A phenylalanine on a loop, close to a helical leucine and several lysines, marks the binding site on the target, the antitoxin SocA-like Panacea domain-containing protein from Fusobacterium necrophorum.

Target sequence: MNKHKKLFKICSMIQTLMPDTENIVKSKSLYIIQAYHLLLYDIPAFEETIEAWMYGPSVEKAVLFFKFPEMYDYSDLSEELKNIITNVCDSLKNIPPHVLVWYMMNLETYKKHWISNKKYKYDAVNYVIPIEEIKKYHKKIYEETGSYFPPLKRMKGD

Starting minibinder, 65 residues: MRYTYEELVRIGKRYGKYDPEFKKRVDIIVEIYEDVDPDDEEMKAILERILERLIEMFRKEMRRR

This is the structural model for those sequences.
């Protein structure tokens, strides 16, 4: 299967589950889906890279897909992946976009790979966030807190 | 759809000569399209529609300038 086809199926399912949600929330859900899938199943949900962009971790091809939305049949995605997507979308669909963006920009994986972003205007460099670093970071969070993602209190410097 | 894929790519490349961000988006669609199974008509149609809408959005932005 074409690797981009799987990503488009995931994006199509996100659109179905969050039809009235802003695109930036849909885009940020991909980092969260990937992190859960890596931690639960030790393989990535999608092969496309996640990059540290100005407003948080992003998958370039998905940003384009959400900008010009289409619908790909996602019925053949695994039940495990569908369950992750469903749970993530249920958690995110009502979060204010600015809160989610702030949260995502404070993840250590994002901060480590972010530099001043000039890509859209001044030739900035975007950094790839390796899946091994995503897995390591969220595993550490789980060992320390019992949750795969850091609590809001911890990120404010508590 | 009014244009073939080849015509859309030609139009996209012409506009892309003068707008690097637009060129990048066209190149992304072309990269994906070239990797699609020749028999996957659904994926090809989806990518063609995306490319057409990208070109239409660019044309509207150029008229406003």
């Amino acid at each position: 299967m074409n690797k981009h086809k799987k990503l488009f199926k995931i994006c199509s399912m996100i659109q179905t589950l969050m039809p009235d949600t802003e695109n930036i929330v849909k885009s940020k859900s991909l980092y969260i889906i990937q992190a859960y899938h890596l931690l639960l199943y030790d393989i990535p949900a999608f092969e496309e890279t996640i990059e540290a962009w100005m407003y948080g971790p992003s998958v370039e091809k998905a940003v384009l897909f959400f900008k010009f939305p289409e619908m790909y049949d996602y019925s053949d995605l695994s039940e495990e992946l569908k369950n992750i997507i469903t749970n993530v979308c249920d958690s995110l669909k009502n979060i204010p976009p600015h809160v989610l963006v702030w949260y995502m920009m404070n993840l250590e994986t994002y901060k480590k790979h972010w530099i001043s972003n000039k890509k859209y205007k001044y030739d900035a460099v975007n950094y790839v966030i390796p899946i091994e670093e995503i897995k390591k970071y969220h595993k550490k969070i789980y060992e320390e807190t019992g949750s795969y993602f850091p609590p809001l209190k911890r990120m404010k410097g508590d | 759809m009014r244009y073939t894929y080849e015509e859309l790519v030609r139009i996209g490349k012409r506009y892309g000569k003068y707008d690097p961000e637009f060129k990048k988006r066209v190149d992304i669609i072309v990269e994906i399209y070239e990797d699609v199974d020749p028999d996957d008509e659904e994926m090809k149609a989806i990518l063609e529609r995306i490319l057409e809408r990208l070109i239409e959005m660019f044309r509207k932005e150029m008229r406003r300038r």

The binder meets the target mainly through helices 2 and 3 and the loop between them. Helix 2 runs past target E60, K61 and L64 toward N2, H4 and F8, while helix 3 follows the target loop from Y72 to F68. All structures and binding effects here come from computational prediction, not from measurement. Each variant is made from and compared with the template, the best design so far, and every swap is in the binder.

## Variant 1: L54→V

L54→V is computed to be strongly favorable. Both side chains rest against target F68 from helix 3, and nearby binder I50 loses its contact with that ring. The shorter valine may let the helix settle better, although the contacts alone do not explain so large a gain. This variant becomes the template.

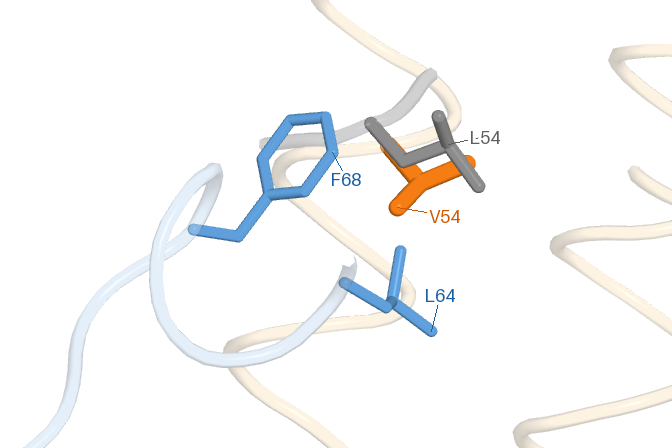
L54→V beside target L64 and F68, with the old side chain gray, the new one orange and target residues blue. Dashes in these pictures mark polar contacts in a single prediction; a bond that most other predictions lack is treated as absent in the text.

## Variant 2: I28→N

I28→N comes out far behind in the prediction. In the template, this helix 2 isoleucine lies against target E60, K61 and L64; with asparagine, the binder cannot be placed reliably. A polar amide probably suits neither the leucine nor the hydrocarbon stems of the charged residues.

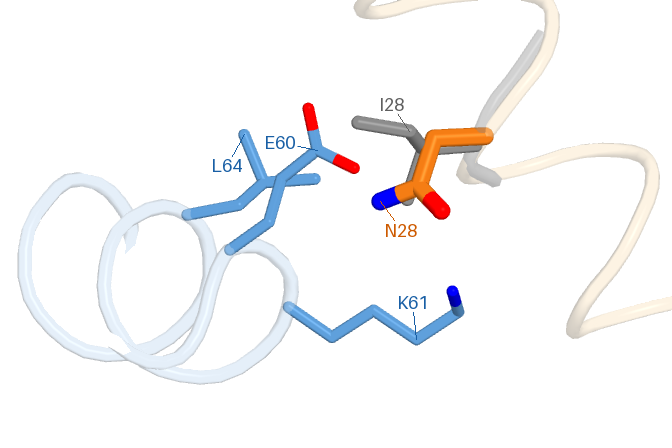
I28→N overlaid on the template pose, with target E60, K61 and L64.

## Variant 3: D40→E

The loop swap D40→E is computed to be highly unfavorable. Aspartate forms a salt bridge with target K5 and a hydrogen bond with Y72, whereas glutamate yields no dependable complex. Since the charge is unchanged, the extra methylene likely puts the carboxylate out of position.

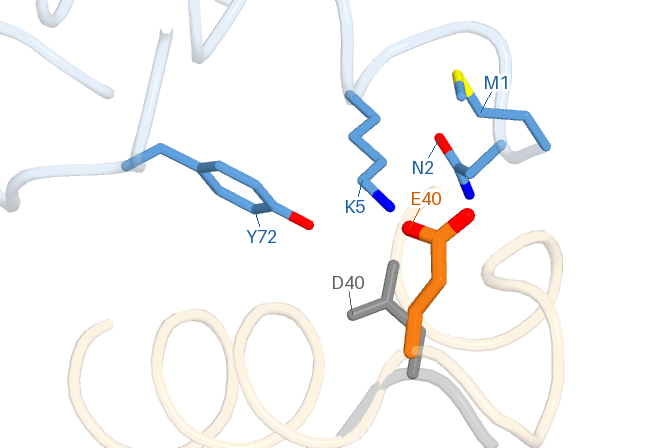
D40→E overlaid on the template pose, near target N2, K5 and Y72.

## Variant 4: L47→T

With L47→T, the design falls far behind in the prediction. Leucine reaches from helix 3 to target F8, and the threonine variant has no well-defined binding mode. A shorter, more polar side chain may cover the ring poorly or disturb the binder's own helix.

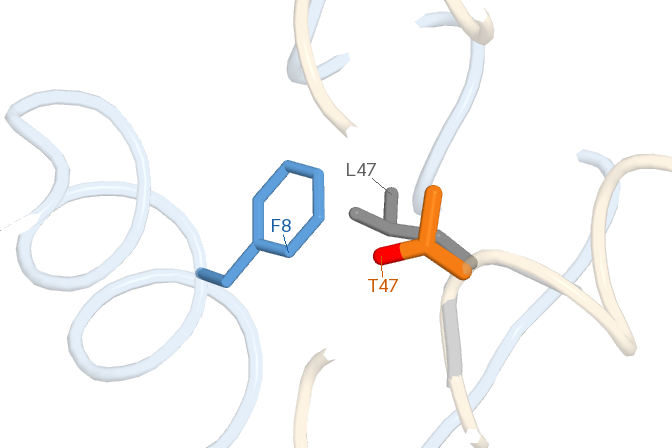
L47→T superimposed on the template pose, beside target F8.

## Variant 5: I32→N

I32→N is computed to be very unfavorable. The helix 2 isoleucine sits among target H4, F8 and K61 and shares a backbone hydrogen bond with N2. Asparagine leaves the docking uncertain, suggesting that this partly aromatic patch needs a nonpolar partner.

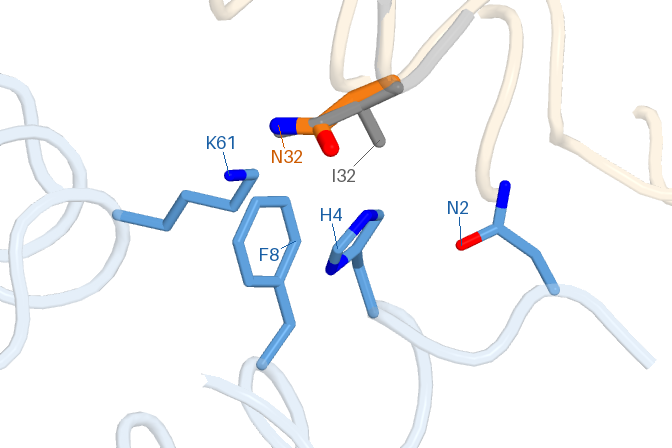
I32→N overlaid on the template pose, among target N2, H4, F8 and K61.

## Variant 6: E31→V + M43→Y

Together, E31→V + M43→Y come out far behind in the prediction. Binder E31 pairs with target K61 in the template, and M43 on helix 3 contacts target K5, F8 and Y72. The variant finds no reliable placement. Loss of the salt bridge, crowding by tyrosine or both could be responsible.

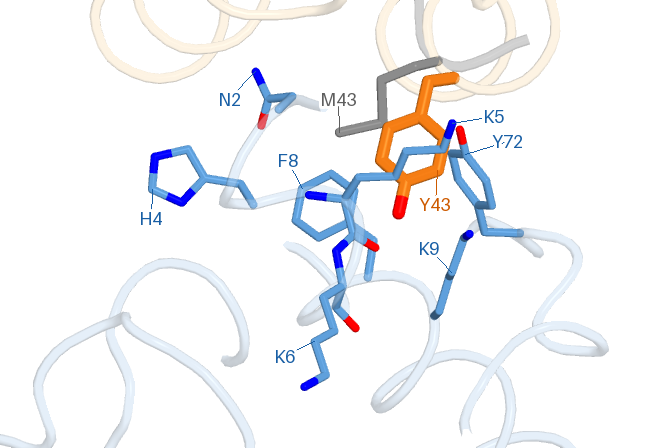
M43→Y superimposed on the template pose, with target residues including K5, F8 and Y72.

## Variant 7: I32→T

The prediction puts I32→T far behind the template. Threonine keeps the branched shape of isoleucine, yet no trustworthy arrangement replaces the fit against target H4, F8 and K61. Taken with the asparagine result, this points to nonpolar bulk as the requirement at position 32.

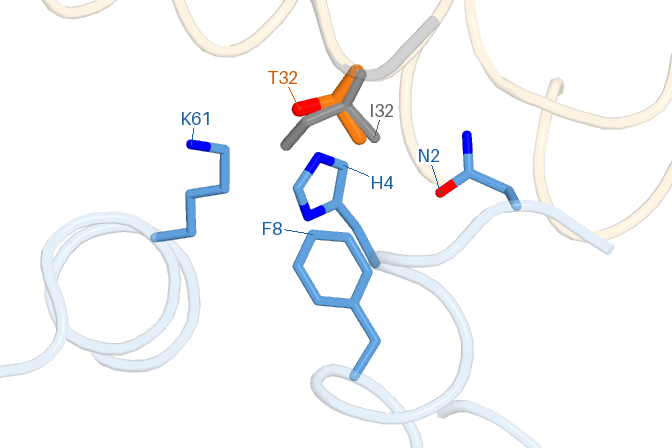
I32→T overlaid on the template pose, with target N2, H4, F8 and K61.

## Variant 8: K24→G

K24→G is computed to be strongly unfavorable. It removes the lysine that forms a salt bridge with target E60, and the binder's position becomes uncertain. Glycine also tends to destabilize helices, so a looser helix 2 may add to the cost of the missing charge.

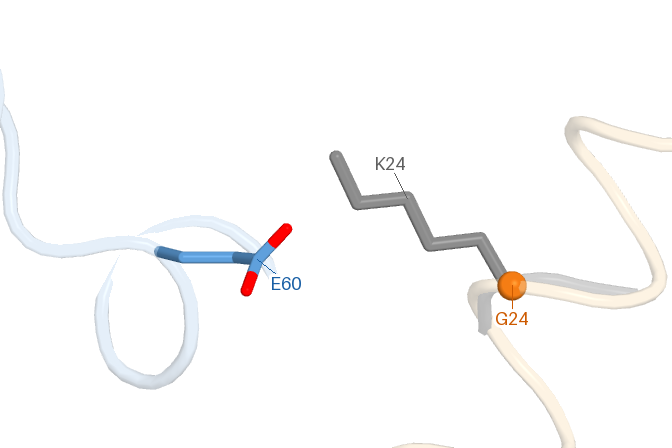
K24→G superimposed on the template pose, opposite target E60.

## Variant 9: E31→S + D37→H

E31→S + D37→H lands far behind in the prediction, without a dependable complex. Serine cannot keep the salt bridge to target K61, while binder loop residue D37 has no consistent target contact to lose. Suspicion again falls on replacing E31, but neither variant isolates that change.

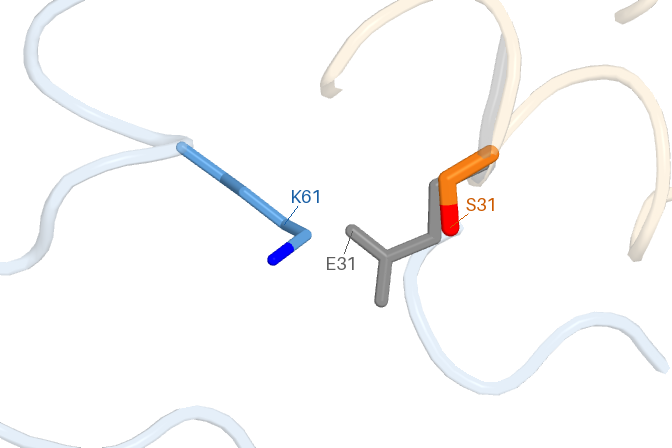
E31→S overlaid on the template pose, opposite target K61.

## Variant 10: V36→A + M43→H

V36→A + M43→H is computed to be highly favorable. Loop position 36 only grazes target N2, before and after. Histidine at 43 keeps methionine's contacts with target K5 and Y72 and adds a hydrogen bond to Y72, while binder residues 43 and 47 both give up close contact with F8. A compact polar ring plausibly suits this lysine and tyrosine, though the gain belongs to the pair. Both swaps join V54 in the template.

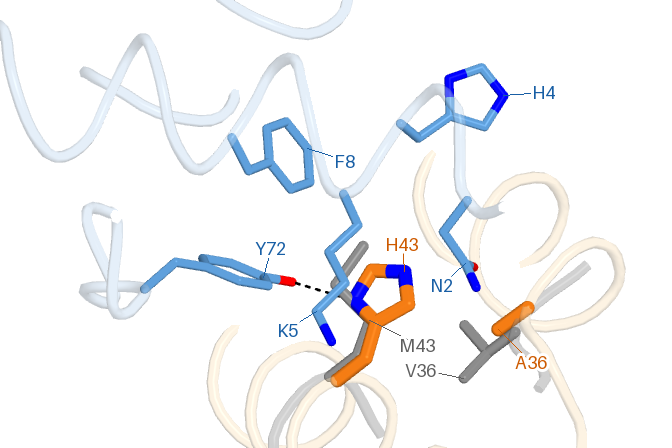
V36→A + M43→H with target N2, H4, K5, F8 and Y72.

## Variant 11: I28→A + L47→N

I28→A + L47→N comes out far behind the new template in the prediction. Binder I28 lies against target E60 and L64, whereas L47 now only skims F8 and Y72. The variant cannot be docked with confidence. Both positions lose nonpolar bulk, as in their earlier single swaps, so either could account for the result.

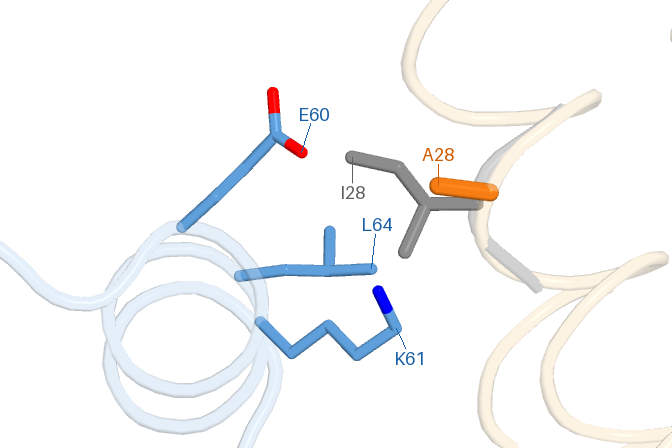
I28→A superimposed on the template pose, with target E60, K61 and L64.

## Variant 12: M57→Q

M57→Q comes out ahead in the prediction. Like methionine, glutamine leans on target F68 from late in helix 3, so the contacts offer no clear explanation. An amide of similar length may be better suited to the edge of the interface. The swap is carried into the template.

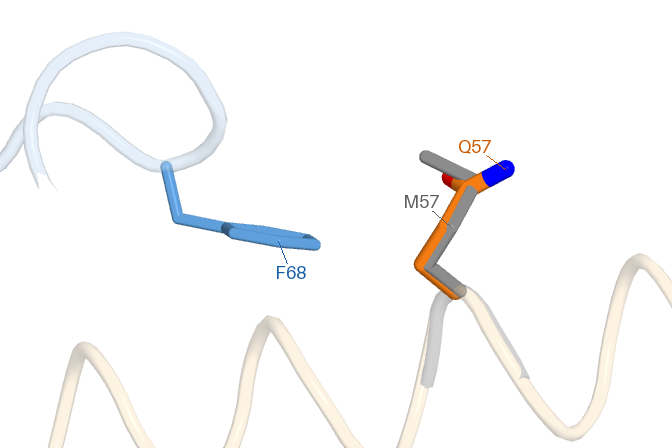
M57→Q beside target F68.

## Variant 13: R25→W + I29→L

The helix 2 pair R25→W + I29→L is computed to be unfavorable. Tryptophan removes a positive charge near target K67 and keeps contact with L64 and K67, but trades F68 for V63. Residue 29 stays on target L64. Elsewhere, binder I28 gains contact with target K61, while E31 loses its salt bridge to that lysine and binder D35 its hydrogen bonds to target N2. These polar losses may outweigh any relief from repulsion.

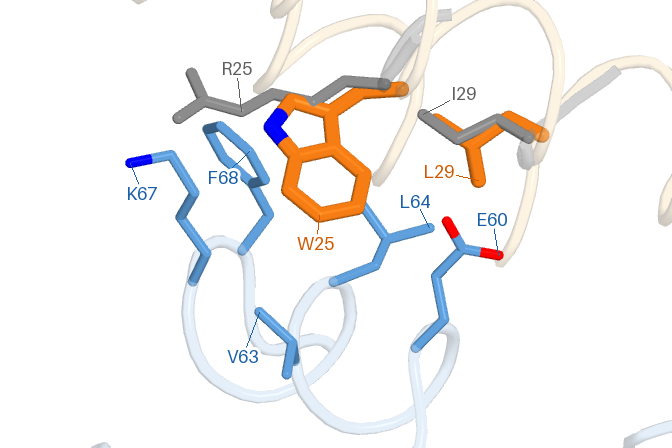
R25→W + I29→L near target V63, L64, K67 and F68.

## Variant 14: D35→G

D35→G falls behind in the prediction. At the end of helix 2, aspartate hydrogen-bonds with target N2 and rests against H4, while glycine merely brushes N2. The swap probably loosens the hold on the target's N-terminal segment.

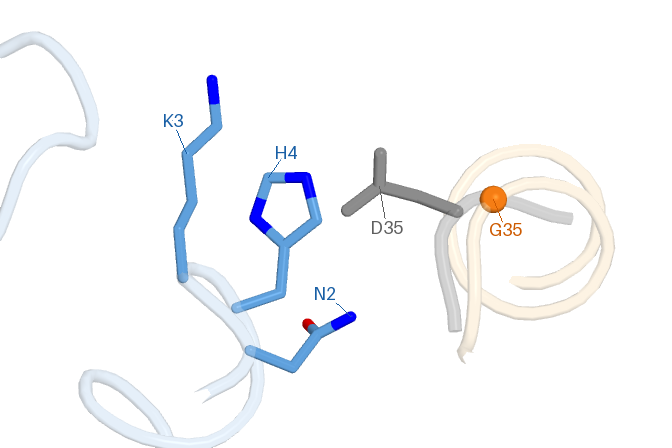
D35→G beside target N2, K3 and H4.

## Variant 15: I28→L + I50→M

I28→L + I50→M is computed to be about neutral, and the template stays. Leucine adds target K61 to the existing E60 and L64 contacts, methionine reaches beyond target E70 to F8 and L64, and binder L47 regains F8. These nonpolar replacements appear tolerated, but broader contact brings no predicted advantage.

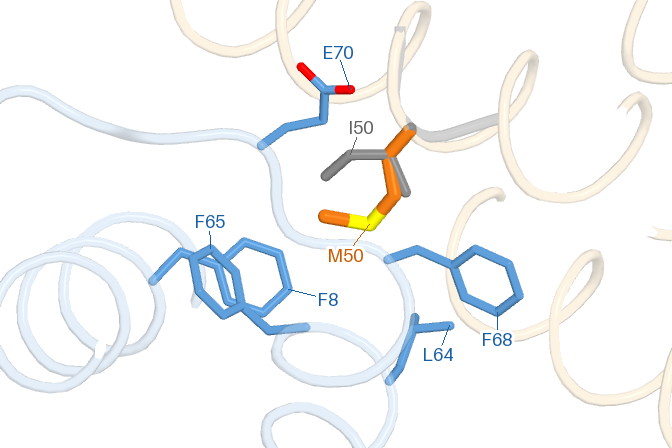
I50→M among target F8, L64, F65, F68 and E70.

## Variant 16: K24→R + I46→S

The prediction places K24→R + I46→S roughly level with the template, which is retained. Arginine preserves the salt bridge to target E60 and also lies against that residue. Serine still meets target E70 and Y72, although binder R53 stops packing against E70. Positive charge seems to be what matters at 24, while 46 appears permissive.

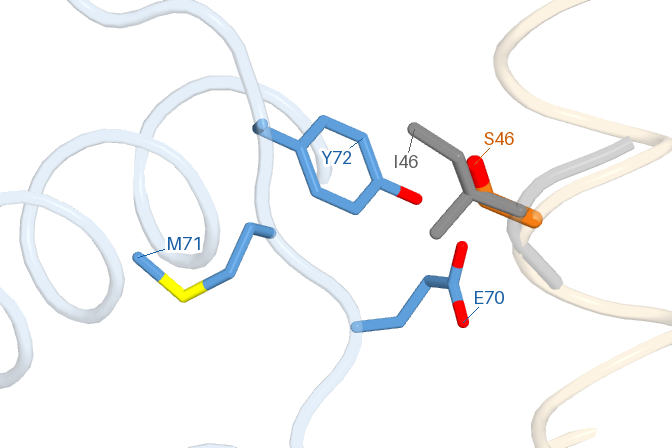
I46→S beside target E70, M71 and Y72.

## Variant 17: D37→T

D37→T is computed to be unfavorable. Either loop residue makes only glancing contact with target N2, but binder D35 loses a hydrogen bond to N2 and its contact with H4. The effect may be indirect, with D37 shaping the loop that positions D35.

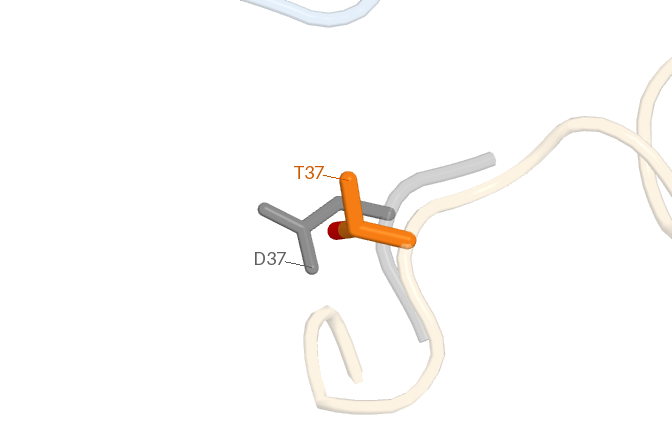
D37→T, with no target residue near enough to be shown.

## Variant 18: I29→Y

I29→Y comes out far behind in the prediction. Tyrosine keeps the contact with target L64 and adds a hydrogen bond to its backbone, and binder I28 picks up target K61. However, binder R25 loses target K67 and F68, and binder R53 no longer packs against target E70. The large ring probably displaces useful neighbors.

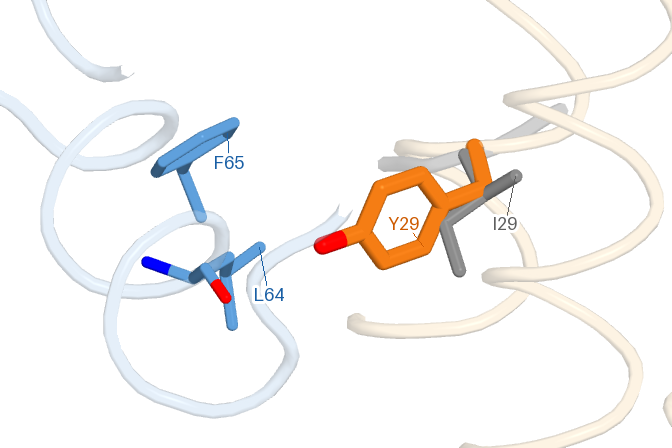
I29→Y beside target L64 and F65.

## Variant 19: R25→Y + E42→T

R25→Y + E42→T trails the template in the prediction. Tyrosine retains arginine's contacts with target L64, K67 and F68, and position 42 on helix 3 loses a marginal contact with target K5. Binder E21 gains a salt bridge to K67 and binder I28 meets target K61, but binder D35 leaves target H4. These mixed changes do not clearly explain the result.

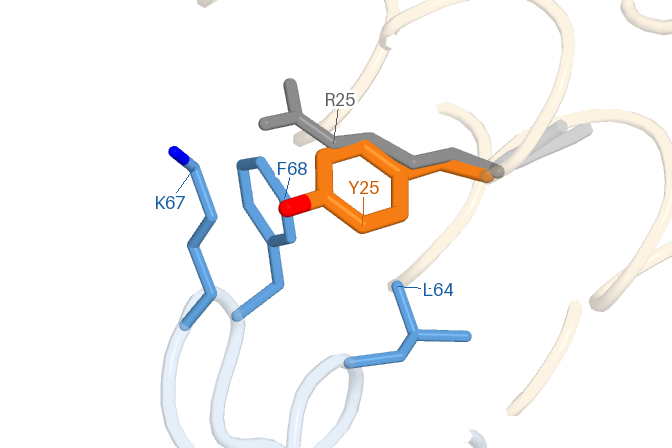
R25→Y with target L64, K67 and F68.

## The resulting design and the target's preferences

The best design is variant 12, which carries L54→V + V36→A + M43→H + M57→Q. It comes out far ahead of the start in the prediction, with a confidently modelled interface.

Final sequence: MRYTYEELVRIGKRYGKYDPEFKKRVDIIVEIYEDADPDDEEHKAILERILERVIEQFRKEMRRR

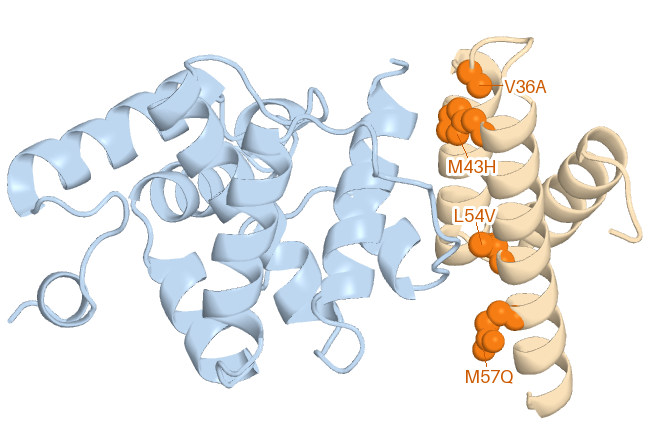
The final complex, with the target pale blue, the binder pale orange and side chains that differ from the start as orange spheres.

The predictions favor medium-sized aliphatic side chains at binder positions 28, 29 and 32, covering target L64, F8 and their neighbors, with leucine retained at 47. Around this center they favor matched polar partners: a positive residue at 24 for target E60, aspartate at 35 for N2, aspartate at 40 for K5 and probably glutamate at 31 for K61. On helix 3, they prefer valine at 54 and glutamine at 57 against target F68, and histidine at 43 against Y72, the last tested only alongside alanine at 36.

They disfavor small polar residues at 28, 32 and 47, tyrosine at 29, glycine at 24 or 35, a longer acid at 40 and threonine at 37. Aromatic residues at 25 also fare worse, though only tested in pairs. Added contacts do not by themselves improve predicted binding to this target, and a new one is best avoided if it costs those of its neighbors.